Side-chain replacements in a nanobody against a thermonuclease

The target, a Microbulbifer thermonuclease: MKKLLLLCVFSTTLQAAPLTNFQIIDGDTVHGYIGSEYTEIRLQCIDAPETYPSTQSHGPESTQTLIDLLSYGPVDFQSTGRDQYGRETGYLFVNGYNINQEMVARGAAWNYAYYCGNKFELEQDIAYYSNLGLWEDSAPKDPYCFRKNLDRDFCYYNPENNFVLDD

The starting nanobody: QVQLVESGGGLVRTGGSLRLSCAASGSNSFILFAKWYRQAPGLQREWIATILTLSYGKYASSVEGRFTGSRENEETVYLYLNNLEPEDTAVYYCEVFLRRTKKNYWGQGTQVTVSS

In silico complex, binder last:
């Protein structure tokens, strides 16, 4: 009698789940519940101005923007994995809008190019050329560089490097 | 060879509605953001709206709640004018910033006339 080995093929399609009883920690960090599970969430592909231990220019405004965006309706979370600190990484959605993307488009966070390449580069350019949020500053510094007390060319956004082939 | 095609102006009664359209034409005319202005006879041009994303825009207090902007696609923006009053009578202009050229472009304007 041959045993039939059932091969289960699972879809790799990402699914969103409700996020409830949440607390906004800063512009790229939210804690809350997915079902009964307490979950620490890092918003994927964005890097918000710092609020702790030192406050970067527009850090508090970035946090407030996330508070405002998450107030518009029920929040869904789409997980993309875990970071090296054990936090869930992913995207937040309200009324079908990607909140990570909206944070960048409003100048509340940077596109995190080191990990995500050009994923939110369009939104960053919208905010940059329209002088929104953190782009109101004359020389906004990348939050990584602020944390490390660095002052190098790569700390400052230069959109001309994005479109060399388009010229 | 970027051209803006504005449309949707006209004559309407008080309380009426119009939809203004601003479309960029030419190869690869991606609008990053658009602004709407208006100019009534004898007055200075007044900013009234900035259309940023599908879900985000900014509005002058004189039109907030009555006018709503949207983006239809990469090349077209709209301005919905609701609850129009005679004071809204003006030539309406769009200004777009294009991703490829990194320059601003103006439309020719479209007349909106609101009768009593």
């Amino acid at each position: 009698m041959k045993k039939l080995l059932l091969l289960c093929v699972f879809s790799t399609t990402l699914q969103a789940a409700p996020l409830t009883n949440f607390q906004i920690i800063d512009g790229d960090t939210v804690h809350g519940y997915i079902g009964s599970e307490y979950t620490e969430i890092r918003l994927q592909c964005i890097d918000a101005p710092e609020t702790y231990p030192s406050t970067q220019s527009h850090g508090p405004e970035s946090t407030q923007t996330l508070i405002d965006l998450l107030s518009y309706g029920p929040v869904d979370f789409q997980s993309t994995g875990r970071d090296q600190y054990g936090r869930e990484t992913g995207y937040l959605f309200v009324n079908g809008y990607n909140i990570n993307q909206e944070m960048v488009a409003r100048g509340a966070a940077w596109n995190y190019a080191y990990y995500c390449g050009n994923k939110f580069e369009l939104e960053q350019d919208i905010a940059y050329y329209s002088n929104l949020g953190l782009w109101e500053d004359s020389a906004p510094k990348d939050p990584y560089c602020f944390r490390k007390n660095l002052d190098r060319d790569f700390c400052y956004y230069n959109p001309e490097n994005n479109f060399v082939l388009d010229d | 060879q970027v051209q803006l095609v504005e449309s949707g102006g006209g004559l309407v009664r008080t309380g009426g509605s119009l939809r203004l359209s601003c479309a960029a034409s030419g190869s690869n005319s991606f609008i990053l953001f658009a602004k709407w202005y208006r100019q009534a006879p004898g007055l200075q041009r007044e900013w009234i709206a900035t259309i940023l994303t599908l879900s985000y825009g900014k509005y002058a207090s004189s039109v907030e709640g009555r006018f709503t902007g949207s983006r239809e696609n990469e090349e077209t923006v709209y301005l919905y004018l609701n609850n129009l009053e005679p004071e809204d009578t003006a030539v309406y202009y769009c200004e777009v910033f294009l991703r490829r050229t990194k320059k601003n472009y103006w439309g020719q304007g479209t007349q909106v006339t609101v009768s009593s």

The site is mostly helical, with target residues Y97, E102 and R106 in one stretch and E121, L122, D125, I126, Y129, S130 and L132 in another. All structures and binding outcomes here come from computation, not experiment.

Numbering is sequential along each chain, without an antibody scheme, and residues are the nanobody's unless marked as the target's. Each mutant is built on and compared with the baseline, the best design so far.

1. Q: F30, Y56 and K102 rest on target L122, R106 and Y129, respectively. What does F30E/Y56F/K102L do? A: The modelled interface deteriorates sharply. F56 and L102 keep their partners, but E30 only grazes target L122. Despite new contacts from T53 and L54, F33 loses target Y129 and S130, and L52 loses target I126. A charge at position 30 probably suits the greasy leucine poorly.

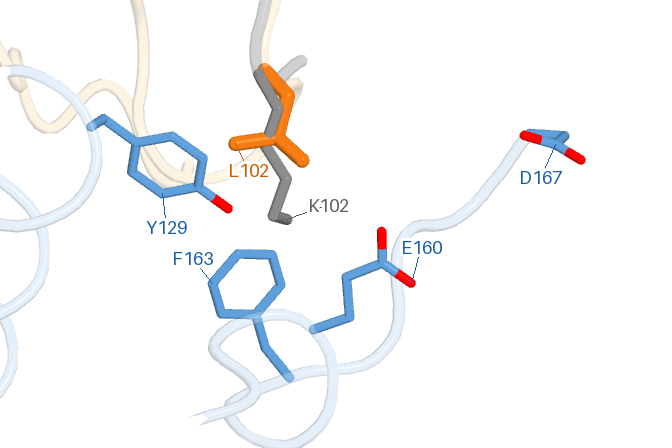
K102L near target Y129 and E160, with the old side chain gray, the new one orange and target residues blue. Each close-up shows one of several predicted models, with close polar atoms joined by dashes; the text follows the consensus of the predictions, so the two can differ.

2. Q: S55 touches target Y97 and hydrogen-bonds to target E102, K58 brushes target L132, and R99 meets target L122 and salt-bridges target E121. How does S55A/K58E/R99Y fare? A: It is expected to be a weaker binder. A55 loses the hydrogen bond, while Y99 trades the salt bridge for a hydrogen bond to target D125, perhaps a poor exchange on an acidic surface.

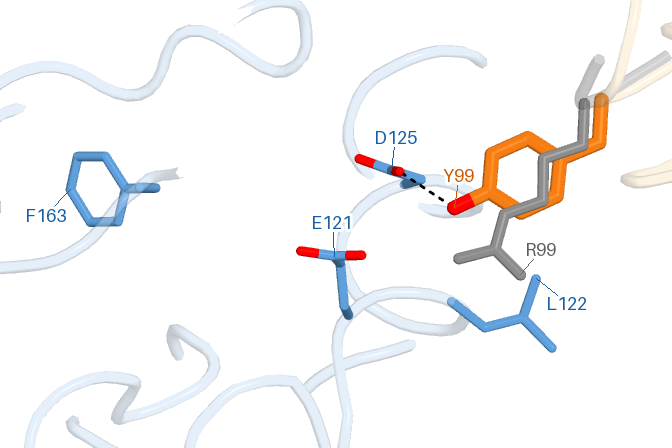
R99Y beside target E121, L122 and D125.

3. Q: L54 has no steady contact, while S55 meets target Y97 and E102. What about L54P/S55A? A: The pair is predicted to boost binding and enters the baseline. A55 nestles against both residues, its backbone hydrogen-bonds to target R106, and T53 gains a hydrogen bond to target E102. P54 only skims target Y97, so its rigid ring may act by shaping CDR2.

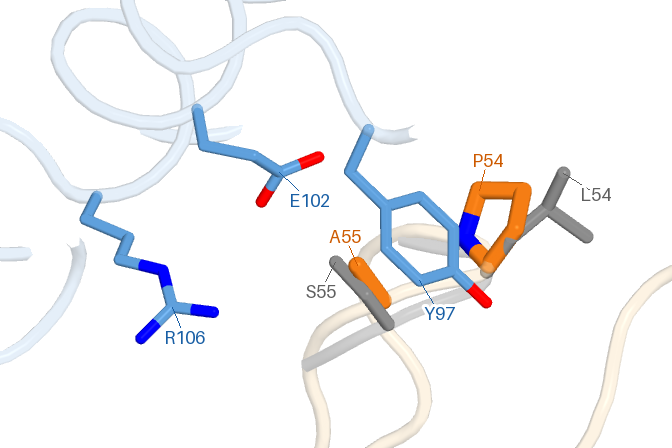
L54P/S55A with target Y97, E102 and R106.

4. Q: L32 lies on target D125, I126 and Y129, L52 on target I126 and L132, and A55 on target Y97 and E102. What follows L32E/L52A/A55I? A: A far weaker binder is expected, with no reliable placement on the target. Charge beside target D125, lost nonpolar surface and crowding at position 55 could all contribute.

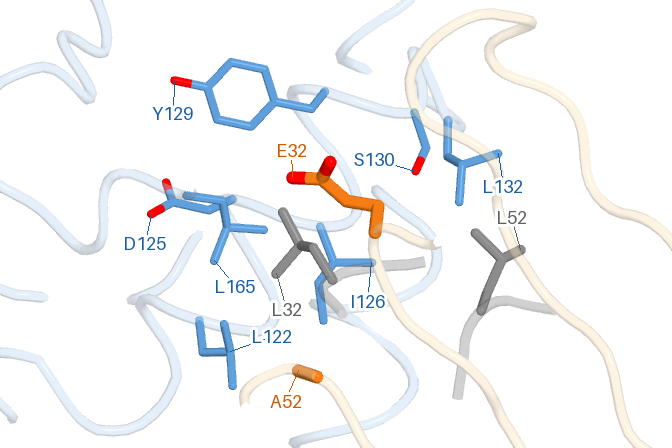
L32E/L52A with target D125, I126, Y129 and L132.

5. Q: A55 sits against target Y97 and E102, Y56 against target R106, and F97 against target Y129. What does A55Y/Y56H/F97L bring? A: The modelled interface deteriorates greatly, leaving the pose uncertain. Tyrosine may be too bulky at position 55, though the other replacements cannot be ruled out.

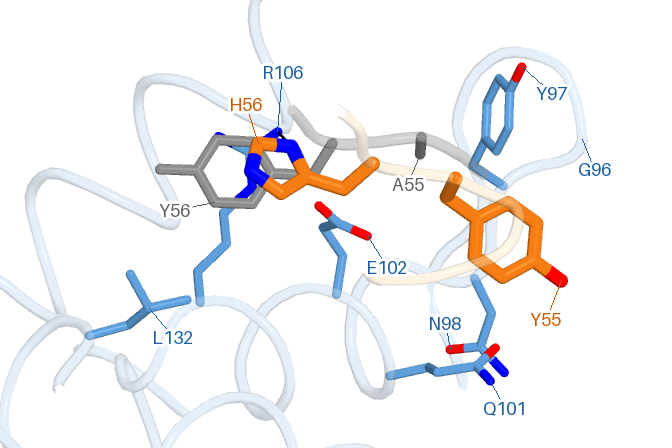
A55Y/Y56H near target Y97, E102 and R106.

6. Q: L52 spans target I126 and L132, Y56 meets target R106, and K58 grazes target L132. How does L52T/Y56H/K58A compare? A: It is predicted to diminish binding greatly. T52 retains target I126 and H56 retains target R106, but neither T52 nor A58 reaches target L132. Smaller, more polar side chains at 52 and 56 probably cover this patch poorly.

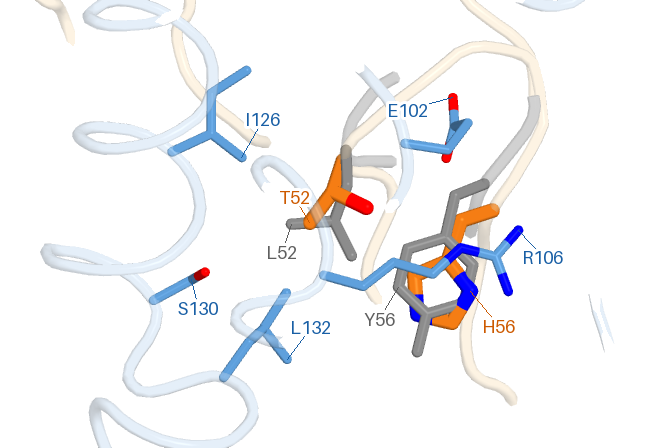
L52T/Y56H with target R106, I126 and L132.

7. Q: F30 leans on target L122 and K102 on target Y129. What happens with F30D/K102V? A: The mutant is expected to be a much weaker binder, and no dependable pose emerges. Again an acid displaces the ring at 30, plausibly sacrificing hydrophobic contact, although valine may also matter.

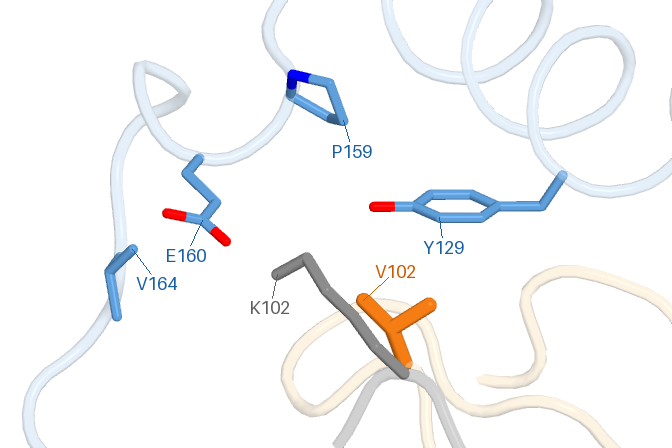
K102V near target Y129 and E160.

8. Q: N28 lacks a steady partner, while R99 engages target E121 and L122. What does N28H/R99V do? A: The modelled interface deteriorates. H28 reaches target D167, but V99 has no salt bridge and scarcely meets target L122. L32 also loses target Y129, and F33 target S130. Arginine's reach and charge are probably missed.

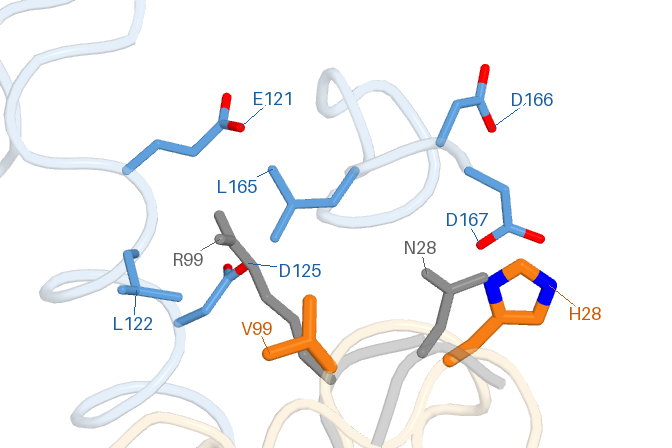
N28H/R99V with target E121, L122 and D167.

9. Q: A55 bonds through its backbone to target R106, which Y56 also touches, and K102 lies along target Y129. What about A55S/Y56F/K102Y? A: These replacements are predicted to diminish binding sharply. Both new rings keep the old partners. S55 hydrogen-bonds to target E102, but the backbone bond and the T53 bond to target E102 vanish, which may explain the decline.

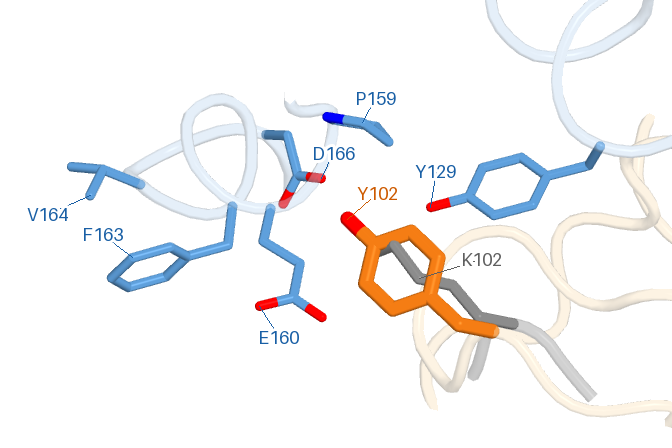
K102Y beside target Y129, E160 and F163.

10. Q: N28 has no regular contact, while L32 and L52 flank target I126. How does N28R/L32K/L52S fare? A: It is expected to be a far weaker binder and cannot be placed reliably. Polar replacements for both leucines likely undermine a hydrophobic center.

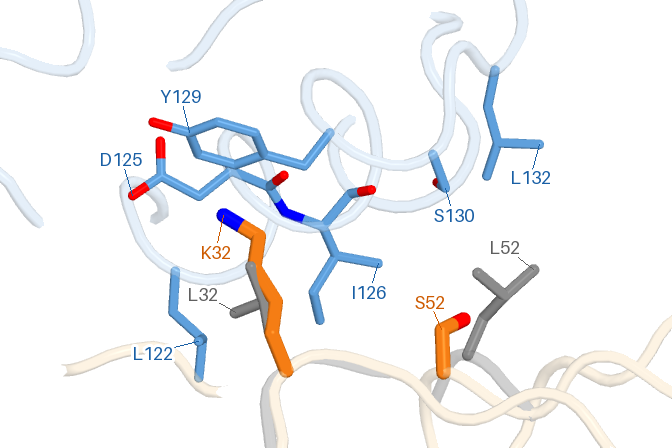
L32K/L52S overlaid on the baseline pose, near target I126, Y129 and L132.

11. Q: Y56 rests on target R106, and neither G57 nor L98 steadily touches the target. What does Y56F/G57I/L98N do? A: The modelled interface improves, and all three replacements join the baseline. F56 keeps target R106, I57 and N98 gain no partners, and F33 loses target S130. These contacts do not explain the gain.

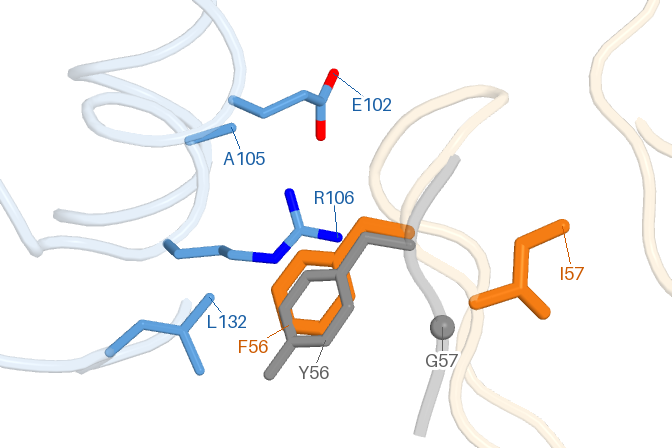
Y56F/G57I near target R106 and L132.

12. Q: F97 and K102 touch target Y129, K102 now also salt-bridges target E160, and R100 has no steady contact. What follows F97V/R100I/K102R? A: The modelled interface deteriorates severely, with no trustworthy pose. As in mutant 5, removing the ring at 97 may cost aromatic packing, but neither mutant isolates it.

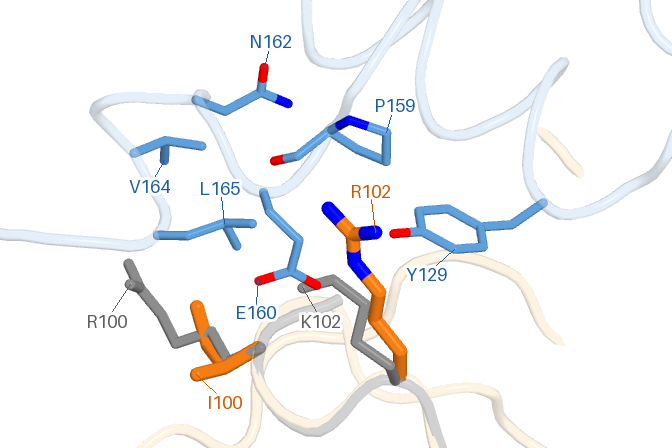
R100I/K102R overlaid on the baseline pose, near target Y129 and E160.

13. Q: T53 hydrogen-bonds to target E102, P54 skims target Y97, and K102 engages target Y129 and E160. What about T53F/P54L/K102Y? A: A much weaker binder is expected, its position unresolved. Phenylalanine cannot supply threonine's hydroxyl, and removing proline may loosen the loop.

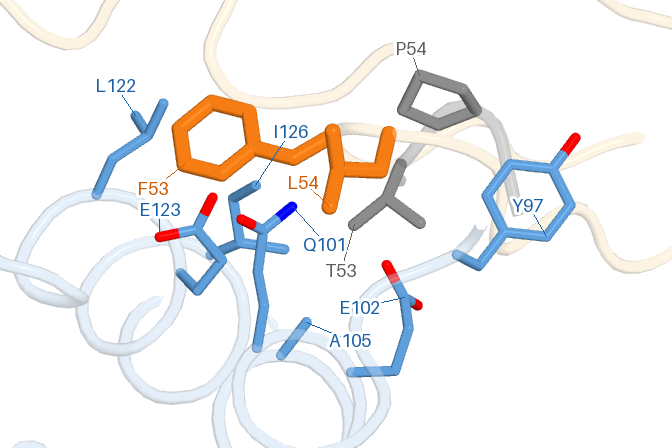
T53F/P54L overlaid on the baseline pose, near target Y97 and E102.

14. Q: Neither N28 nor S29 contacts the target consistently. What does N28D/S29A do? A: Predicted binding is essentially unchanged, so the baseline stays. F33 regains target S130, but both new residues remain without partners, which probably explains their small influence.

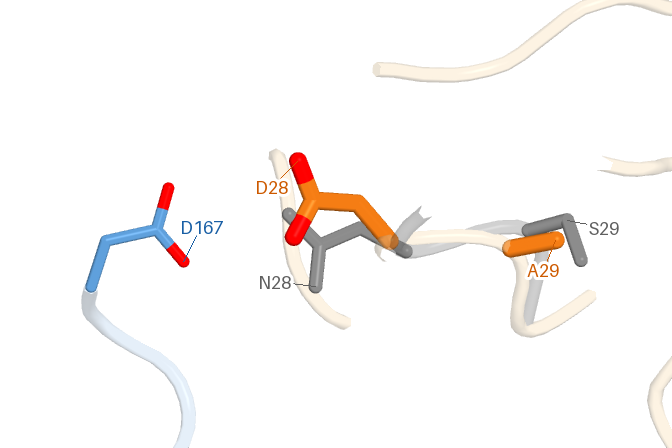
N28D/S29A with target D167.

15. Q: N28 has no steady partner, L52 covers target I126 and L132, and K58 brushes the latter. How does N28D/L52Y/K58E compare? A: It is predicted to boost binding and becomes the baseline. Y52 keeps both contacts and F56 now also reaches target L132, while D28 and E58 touch nothing steadily. Fuller aromatic coverage is a plausible cause, though the tyrosine is not tested alone.

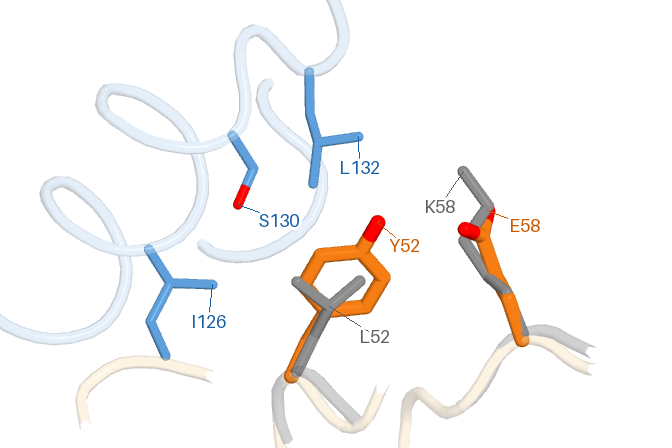
L52Y/K58E beside target I126, S130 and L132.

16. Q: F30 meets target L122, F56 spans target R106 and L132, and R99 now salt-bridges target E121 and D125. What happens with F30D/F56L/R99I? A: The modelled interface deteriorates steeply. D30 loses its contact, L56 keeps only target R106, and I99 lies against target D125, Y129 and L165. That new packing apparently cannot repay the loss of two rings and the salt bridges.

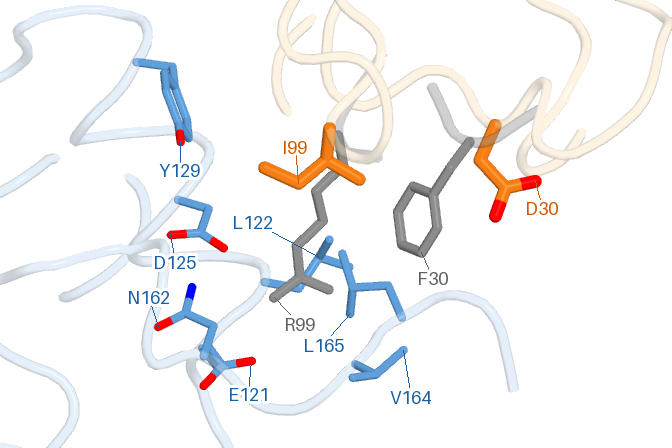
F30D/R99I with target E121, L122, D125 and L165.

17. Q: Y52 covers target I126 and L132, and R99 pairs with target E121 and D125. What does Y52L/R99Y bring? A: It is expected to be a weaker binder. L52 keeps both partners, while Y99 hydrogen-bonds to target D125 and touches target L122, V164 and L165. As in mutant 2, charge pairing seems worth more than broader contact, though the smaller residue at 52 may contribute.

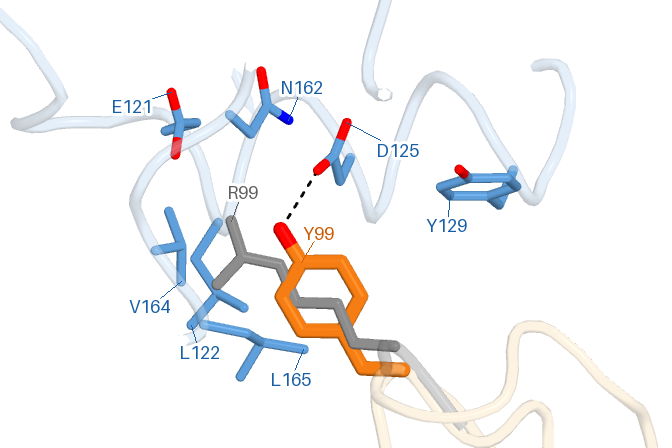
R99Y among target E121, D125, V164 and L165.

18. Q: L32 fits against target D125, I126 and Y129, and F56 against target R106 and L132. How does L32F/F56L fare? A: The pair is predicted to diminish binding greatly, and no convincing pose is found. A ring may crowd position 32, while leucine may be too small at 56.

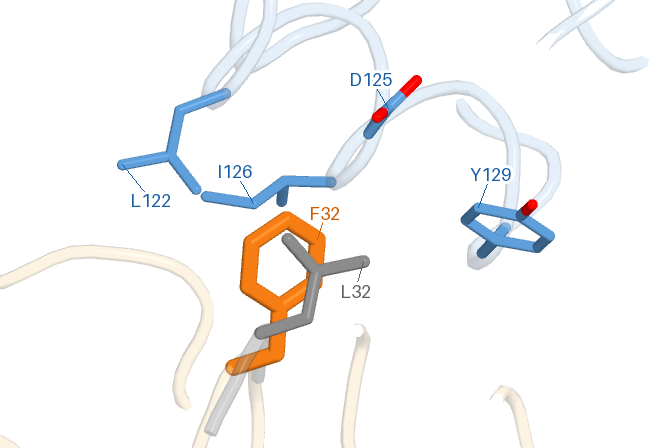
L32F beside target D125, I126 and Y129.

The best design is mutant 15, which carries N28D/L52Y/L54P/S55A/Y56F/G57I/K58E/L98N and is expected to be a far stronger binder than the starting nanobody.

Its sequence: QVQLVESGGGLVRTGGSLRLSCAASGSDSFILFAKWYRQAPGLQREWIATIYTPAFIEYASSVEGRFTGSRENEETVYLYLNNLEPEDTAVYYCEVFNRRTKKNYWGQGTQVTVSS

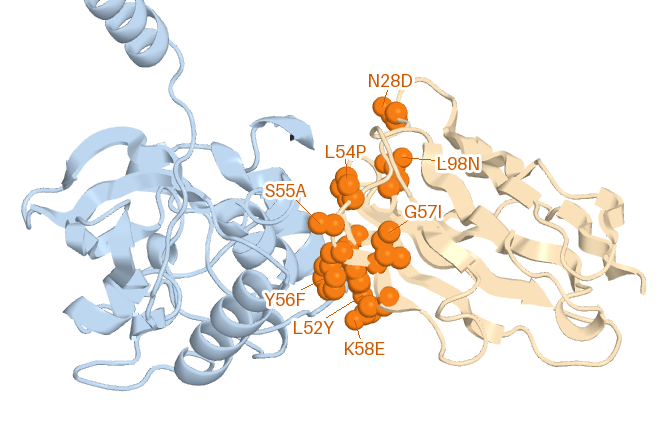
The final complex, with the target pale blue, the nanobody pale orange and side chains that differ from the start as orange spheres.

Since every mutant combines replacements, the preferences of single positions are inferred. The predictions favor hydrophobic coverage of target L122, I126, Y129 and L132, supplied by leucine at 32 and the rings of F30, F33, Y52, F56 and F97, with K102 also lying on target Y129. They favor arginine at 99 to pair with target E121 and D125. In CDR2 they favor T53 bonding to target E102, followed by proline and a small alanine whose backbone bonds to target R106. They disfavor acids at 30, charged or bulkier residues at 32, small side chains at 52, large ones at 53 or 55, histidine or leucine at 56, and losing the ring at 97 or the charge at 99.